The target is a DUF4440 domain-containing protein from Actinomycetes.

Target sequence: MTTNLESDQAAVSAVPGQIVAAWAEQDGDAFARTFTPDGTMILPGVYRKGQDEIRTYMTAAFAGTLAHTRVTGAPIDLRFLTPDCALVITKGGVLAPGETEVPAERAIRATWVVVRRDDGWRLAAYQNSPVTEP

Starting nanobody, numbered sequentially along the chain: QVQLQESGGGLVQAGGSLRLSCAASGNSFSSYIMGWYRQAPGKEREFVASIWGETITLYADSVKGRFTISRDNAKNTVYLQMNSLKPEDTAVYYCAVILVDPRRPNSVTYYWGQGTQVTVSS

Here is the predicted structure of the unmutated complex.
């Protein structure tokens, strides 16, 4: 059996789930640990490389501009580029307190580059972009 | 905690079609993977199809082109449209919800329904 393509899909799907869970807990350490040691995060106006930079940025954001928010993302595409490298595309965004859906004007699409390592699948690169052009 | 109920099984002639449905209940409904597995007498349970979100599908080679998985997230229901059925498709079909605990990403948990019999006669 080659095997475990179904289980690899399940394991890959957990990576965005780890980010959602870390965000719900406002936990910059858990957020950063989802990335590979040299992973990159690109948000509008933000570039951070490595877990230390990502942790520092997200911990400050959770104490300020992202306090009490949640994040969501529905998967819209998954491709295995190699047995050890997957691309996930999501649509979603930041939920303000009390919101259950992201308003269309704040929706984002994101690419997640997810790689297999000895200790499981990890996020090598994350980047998002607004769904709507200004 | 997730409860699953399959329906739509039955007896059908080779070349025929069936549509299975699986309704999920409980407290785990968001972007989880749902799927279909089957078990023929004397064989191990095998993967048939899965869907993540509304559009990300995976199929076993033996059913590609004949079976289509879909889901309605508003109803927490997954469907399996089975066309061009063969006697080899005879099995109990199980619906599954597949969860990975974010804190234990190598630990996959399956929640299973009770199964529905599909019998394809020649």
């Amino acid at each position: 059996m080659t095997t475990n393509l179904e289980s690899d899909q399940a394991a890959v799907s957990a990576v965005p789930g780890q980010i959602v869970a870390a965000w719900a807990e406002q936990d910059g350490d858990a957020f950063a640990r989802t990335f590979t040691p040299d992973g990159t995060m690109i948000l509008p106006g933000v570039y951070r490389k490595g877990q230390d930079e990502i942790r520092t940025y997200m911990t400050a954001a959770f104490a300020g501009t992202l306090a009490h928010t949640r994040v969501t993302g529905a998967p819209i595409d998954l491709r295995f580029l190699t047995p050890d490298c997957a691309l996930v595309i999501t649509k979603g965004g930041v939920l303000a307190p009390g919101e259950t859906e992201v308003p269309a004007e704040r929706a984002i699409r994101a690419t997640w580059v997810v790689v297999r390592r000895d200790d499981g699948w990890r996020l090598a690169a994350y980047q998002n972009s607004p769904v709507t052009e200004p | 905690q997730v409860q699953l109920q399959e329906s739509g099984g039955g007896l059908v002639q080779a070349g025929g079609s069936l549509r299975l449905s699986c309704a999920a209940s409980g407290n785990s409904f968001s972007s989880y993977i749902m799927g279909w597995y089957r078990q023929a007498p004397g064989k191990e349970r095998e993967f048939v199809a899965s869907i993540w979100g509304e559009t990300i599908t995976l199929y076993a080679d033996s059913v590609k082109g004949r079976f289509t998985i879909s889901r309605d997230n508003a109803k927490n229901t997954v469907y399996l449209q089975m066309n061009s059925l063969k006697p080899e498709d005879t099995a109990v079909y199980y619906c599954a919800v597949i969860l990975v605990d974010p804190r234990r990403p190598n630990s996959v948990t399956y929640y299973w329904g009770q199964g529905t019999q599909v019998t394809v006669s020649s």

All structures and binding outcomes here come from a model's predictions, and none has been measured experimentally.

The first variant makes the swap Tyr110→Arg in the nanobody's CDR3, where the tyrosine only grazes Glu6 on a target helix. Predicted binding is improved. Arg110 forms a salt bridge with that glutamate, and pairing opposite charges probably accounts for the gain. This variant becomes the current lead.

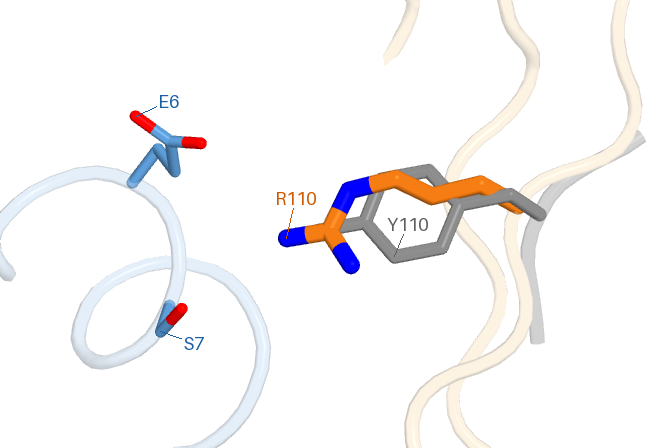
Tyr110→Arg beside target Glu6 and Ser7, with the old side chain in gray, the new one in orange and target residues in blue. Here and below, any dashes link polar atoms that lie close in one sampled model; only those that persist from model to model count as bonds in the text.

Next, Ile56→Met in CDR2 is paired with Pro102→Leu in CDR3. The isoleucine lies along the target strand from Pro75 to Leu78, and the proline rests against target Gly17, Gln18 and Ala21. The pair is computed to be unfavorable. Met56 keeps the strand contacts and adds a backbone hydrogen bond to target Gln9. Leu102 gains target Ala14 and a backbone hydrogen bond to Gln18 but leaves Ala21, while the nanobody's Pro105 loses Gln18. The new bonds may not repay the loss of a loop-stiffening proline.

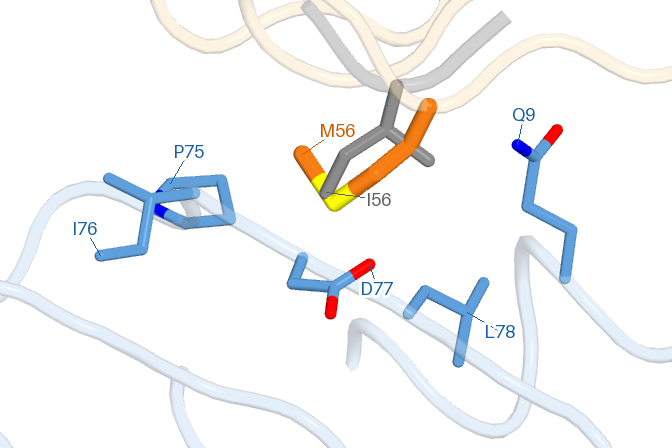
Ile56→Met with target Gln9 and the strand from Pro75 to Leu78.

Another variant combines Gly53→Pro and Leu58→Gly in CDR2 with Ile98→Leu in CDR3. Leu58 sits against target Leu5 and Glu6, while Gly53 and Ile98 only brush target Pro75 and Ala10, respectively. By the model, this design is far less likely to bind than the current lead. It cannot be placed reliably on the target. Removing the leucine's hydrophobic surface or constraining the loop with proline could each be responsible.

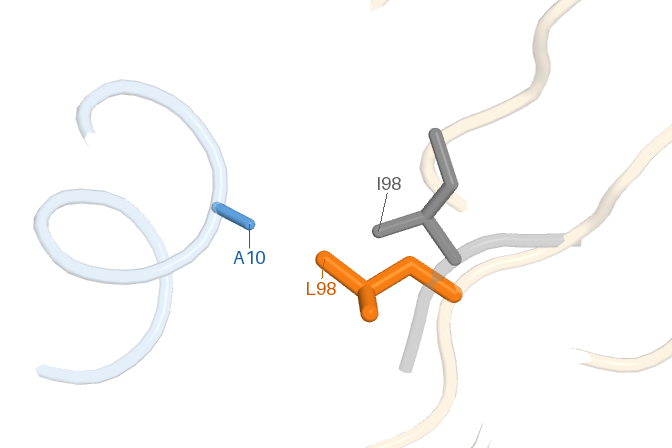
Ile98→Leu near target Ala10, with the variant overlaid on the earlier pose.

Trp52→Leu and Gly53→Phe change neighboring CDR2 positions. The tryptophan spans target Ser13, Pro75, Leu78 and Val88, and the glycine lies at the edge of Pro75. Predicted binding is sharply reduced, and no dependable pose emerges. Leucine is probably too small to bridge helix and strands as the indole ring does, and phenylalanine may crowd the loop.

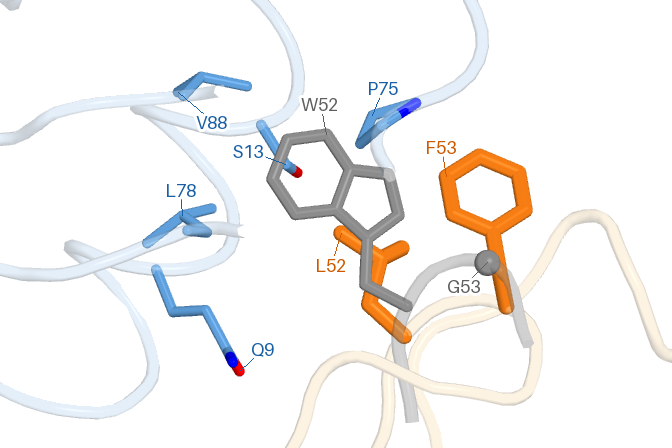
Trp52→Leu and Gly53→Phe with target Gln9, Ser13, Pro75, Leu78 and Val88.

Ser50→Gly, Ile56→Lys and Leu58→Arg come together in CDR2. The serine hydrogen-bonds to target Gln9, the isoleucine covers the target strand, and the leucine meets target Leu5 and Glu6. The combination is predicted to weaken binding greatly. The model finds no convincing arrangement, plausibly because a hydrogen bond is removed while charges land on partly hydrophobic surfaces, despite the acidic residues nearby.

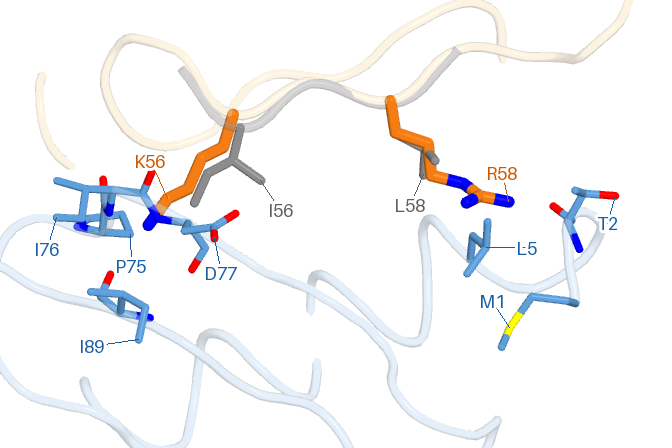
Ile56→Lys and Leu58→Arg overlaid on the earlier pose, near target residues including Leu5, Pro75, Ile76 and Asp77.

Gly53→Phe is now tried with Asn106→His in CDR3. The glycine skims target Pro75, and the asparagine makes only faint contact with target Asp119 and Gly120. The result is computed to be strongly unfavorable, with the pose left uncertain. Such light contacts explain little, but the recurrence of Phe53 suggests that CDR2 needs the glycine's small size or backbone freedom.

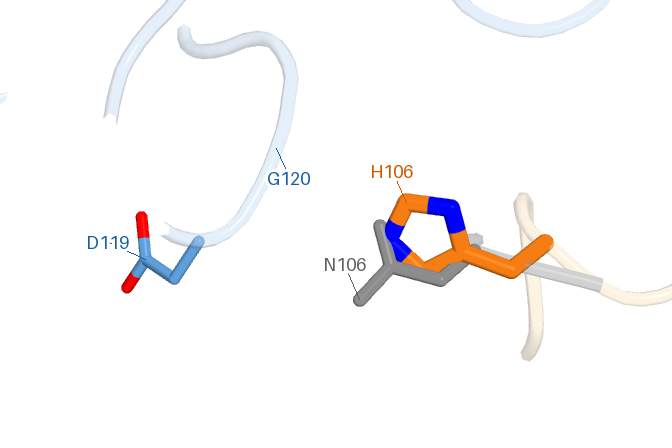
Asn106→His near target Asp119 and Gly120.

Ser50→Arg, on its own, replaces the CDR2 serine that hydrogen-bonds to target Gln9. Predicted binding falls steeply. Arg50 leans against Gln9 without making that bond. The nanobody's Leu58 picks up Gln9, but Ile33 loses it and Val108 loses target Ala10. A long side chain here seems to disturb the fit around the helix.

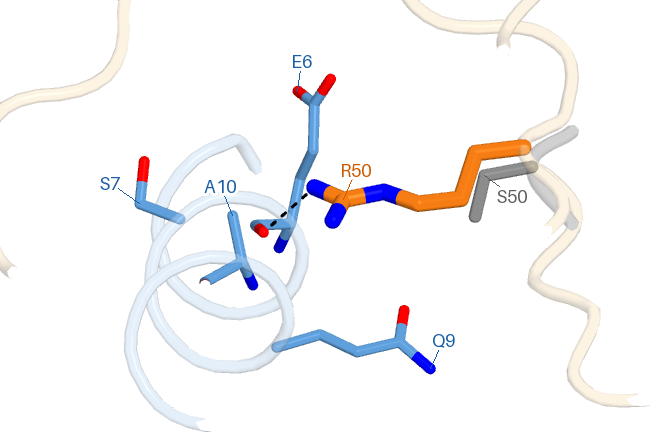
Ser50→Arg with target Glu6, Ser7, Gln9 and Ala10.

The following variant carries Ile56→Leu and Leu58→Lys in CDR2 and Pro105→Leu in CDR3. The original residues touch the target strand, target Leu5 and Glu6, and target Gln18, respectively. The model rates it much less likely to bind and cannot settle on a pose. Lysine may be a poor partner for target Leu5, although the other swaps could also contribute.

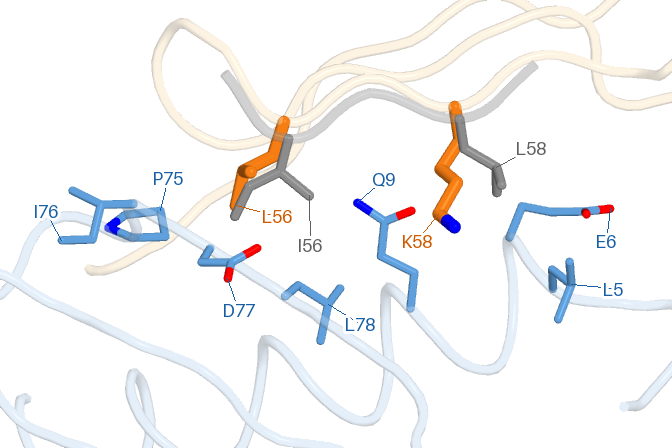
Ile56→Leu and Leu58→Lys with target Leu5, Glu6, Gln9 and Pro75 to Leu78.

Ile33→Gln in CDR1 accompanies Val100→Gln in CDR3. Both old residues face the target helix, the isoleucine at Gln9 and Ala10 and the valine at Ala10 and Ala14. Together the swaps are predicted to strengthen binding. Gln33 keeps Gln9, Gln100 reaches target Gln18, and the nanobody's Ile98 settles against Ala10. Meanwhile Ser50 loses its hydrogen bond, and Pro102 and Pro105 lose target Ala21 and Gln18. The longer, polar Gln100 may suit this stretch of helix, but the mixed contact changes offer no clear explanation. This variant is now the current lead.

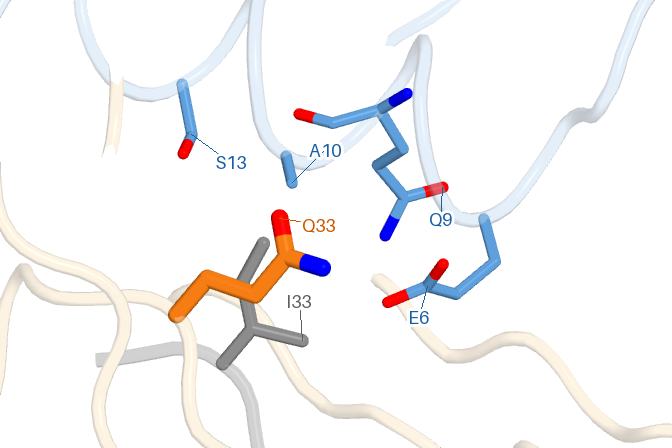
Ile33→Gln with target Glu6, Gln9, Ala10 and Ser13.

Gln33→Ile then restores the original CDR1 residue, alongside Ile56→Val in CDR2. The glutamine touches target Gln9, and Ile56 lines the target strand. Against the current lead, predicted binding is reduced. Ile33 regains target Ala10 and Val56 keeps the same partners, but Ile98 loses Ala10 and Gln100 loses target Gln18. The shorter valine may fill its site less well, though its effect is not isolated.

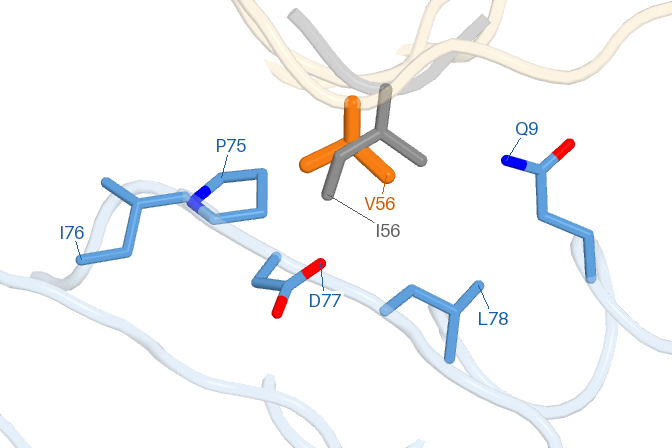
Ile56→Val with target Gln9 and Pro75 to Leu78.

Gln33→Ile appears again, with Tyr32→Asn in CDR1 and Asn106→Leu in CDR3. Gln33 contacts target Gln9, Tyr32 has no consistent partner, and Asn106 hovers near target Gln18 and Asp119 to Arg122. This design is more likely to bind, by the model. Leu106 nestles against target Val15, Gln18 and Arg122, Ile33 covers target Gln9, Ala10 and Ser13, and Asn32 makes no lasting contact. Hydrogen bonds form from Ser50 to target Gln9, Thr55 to the target Ile76 backbone, and Gln100 to target Gln18. Added hydrophobic packing is a plausible cause, though no swap can be credited alone. All three pass into the current lead.

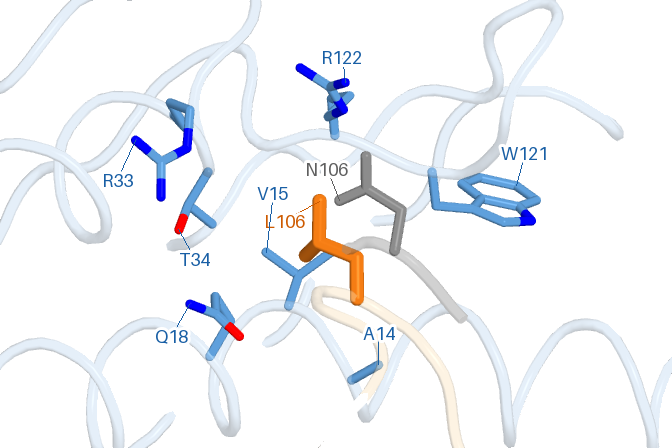
Asn106→Leu among target residues including Val15, Gln18, Trp121 and Arg122.

Gly53→Ser and Leu58→Phe return to CDR2, where the glycine borders target Pro75 and the leucine contacts target Leu5 and Glu6. The pair is computed to be highly unfavorable, and its placement is unreliable. Even a small side chain may strain position 53, or an aromatic ring may be too bulky at 58.

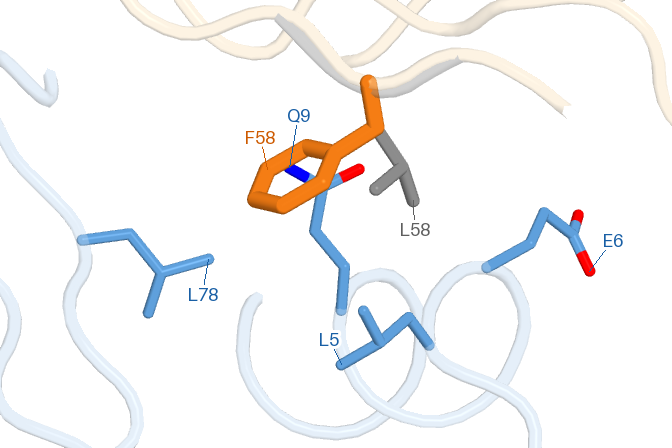
Leu58→Phe overlaid on the earlier pose, with target Leu5, Glu6, Gln9 and Leu78.

Ser31→Thr in CDR1 is combined with Ile56→Pro in CDR2. The serine lightly touches target Gly73 to Pro75, and the isoleucine runs along Pro75 to Leu78. Predicted binding is greatly reduced, with no trustworthy pose. Proline is the likelier cause, since it offers less packing surface and restricts the backbone.

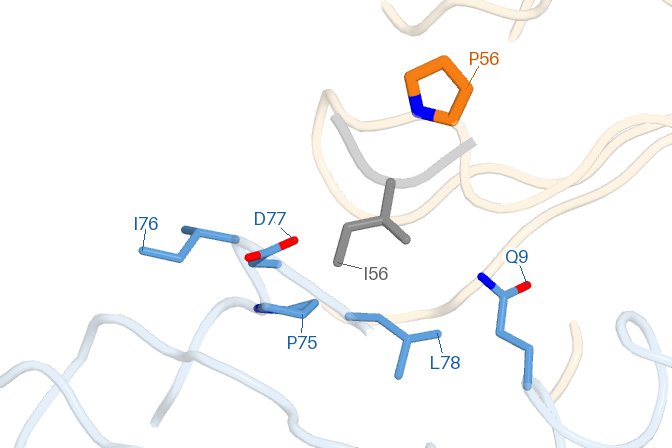
Ile56→Pro overlaid on the earlier pose, with target Gln9 and Pro75 to Leu78.

Ser31→Pro changes only that CDR1 serine at the fringe of target Gly73 to Pro75. The swap is predicted to weaken binding. Pro31 has no stable partner. Asn32 gains a hydrogen bond to target Ser13, and Gln100 trades its bond to target Gln18 for one to the Ala14 backbone. Thr55 loses its bond to target Ile76, and Val108 loses Ala14. Proline appears to shift the loops, with effects well beyond its own position.

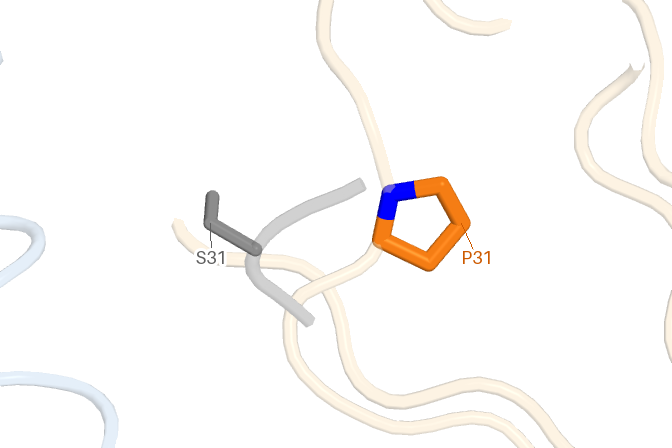
Ser31→Pro, with the previous nanobody overlaid on the new pose and no target residue close enough to draw.

Gln100→Ala, Leu106→Asn and Val108→Pro all alter CDR3. The glutamine touches target Gly17 and hydrogen-bonds to Gln18, the leucine meets target Val15, Gln18 and Arg122, and the valine covers target Ala10 and Ala14. The model finds this variant less likely to bind. Ala100 reaches only Ala14, and Pro108 only Ala10. Asn106 touches target Gly120 and hydrogen-bonds to the backbone of Asp119 and Trp121, while Pro102 and Pro105 regain target Ala21 and Gln18. These contacts apparently do not make up for the lost grip on the helix.

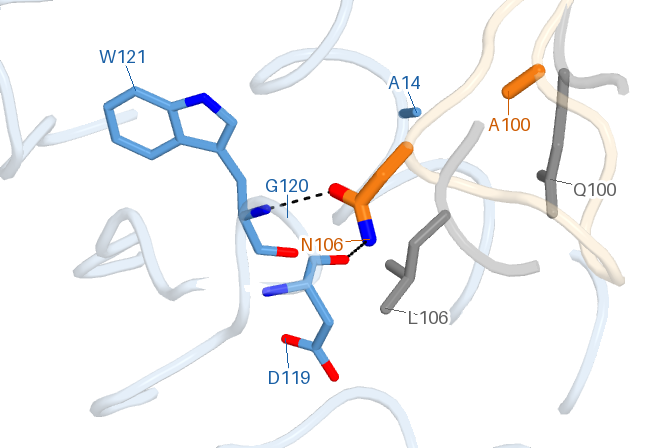
Leu106→Asn and Gln100→Ala with target Ala14, Asp119, Gly120 and Trp121, the previous nanobody overlaid on the new pose.

The best design overall carries Tyr32→Asn, Val100→Gln, Asn106→Leu and Tyr110→Arg, with Ile33 restored. The model is confident of its interface and rates it far more likely to bind than the starting nanobody.

Final sequence: QVQLQESGGGLVQAGGSLRLSCAASGNSFSSNIMGWYRQAPGKEREFVASIWGETITLYADSVKGRFTISRDNAKNTVYLQMNSLKPEDTAVYYCAVILQDPRRPLSVTRYWGQGTQVTVSS

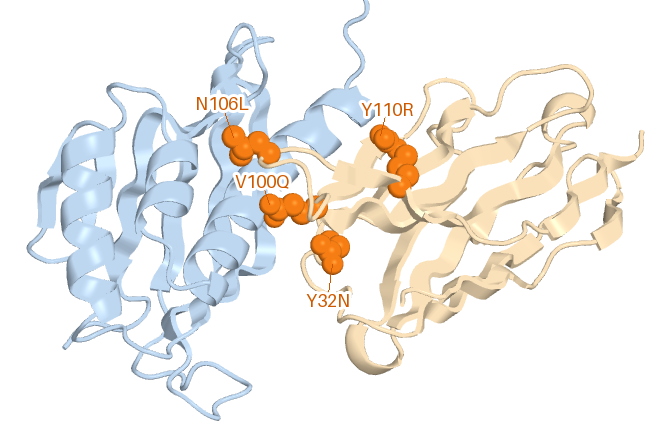
The final complex, with the target in pale blue, the nanobody in pale orange and the side chains that differ from the start as orange spheres.

The predictions favor a binder that follows the target helix from Leu5 to Gln18 while covering the strand from Pro75 to Leu78. Target Glu6 suits a positive partner, Arg110, the only gain traced to a single swap, supported by framework Tyr37 and Phe47. Target Gln9 suits a small hydrogen-bonding residue, Ser50, and Gln18 a longer polar one, Gln100. Hydrophobic side chains carry most of the rest: Ile33, Ile98 and Val108 around target Ala10, Leu106 by target Val15, Leu58 by target Leu5, and Trp52 and Ile56 on the strand, where Thr55 adds a hydrogen bond.

The predictions argue against arginine at nanobody position 50 and proline at 31. They also favor leaving CDR2 intact: every variant that changes Trp52, Gly53, Ile56 or Leu58 is computed to be unfavorable, although none of those swaps is tested alone.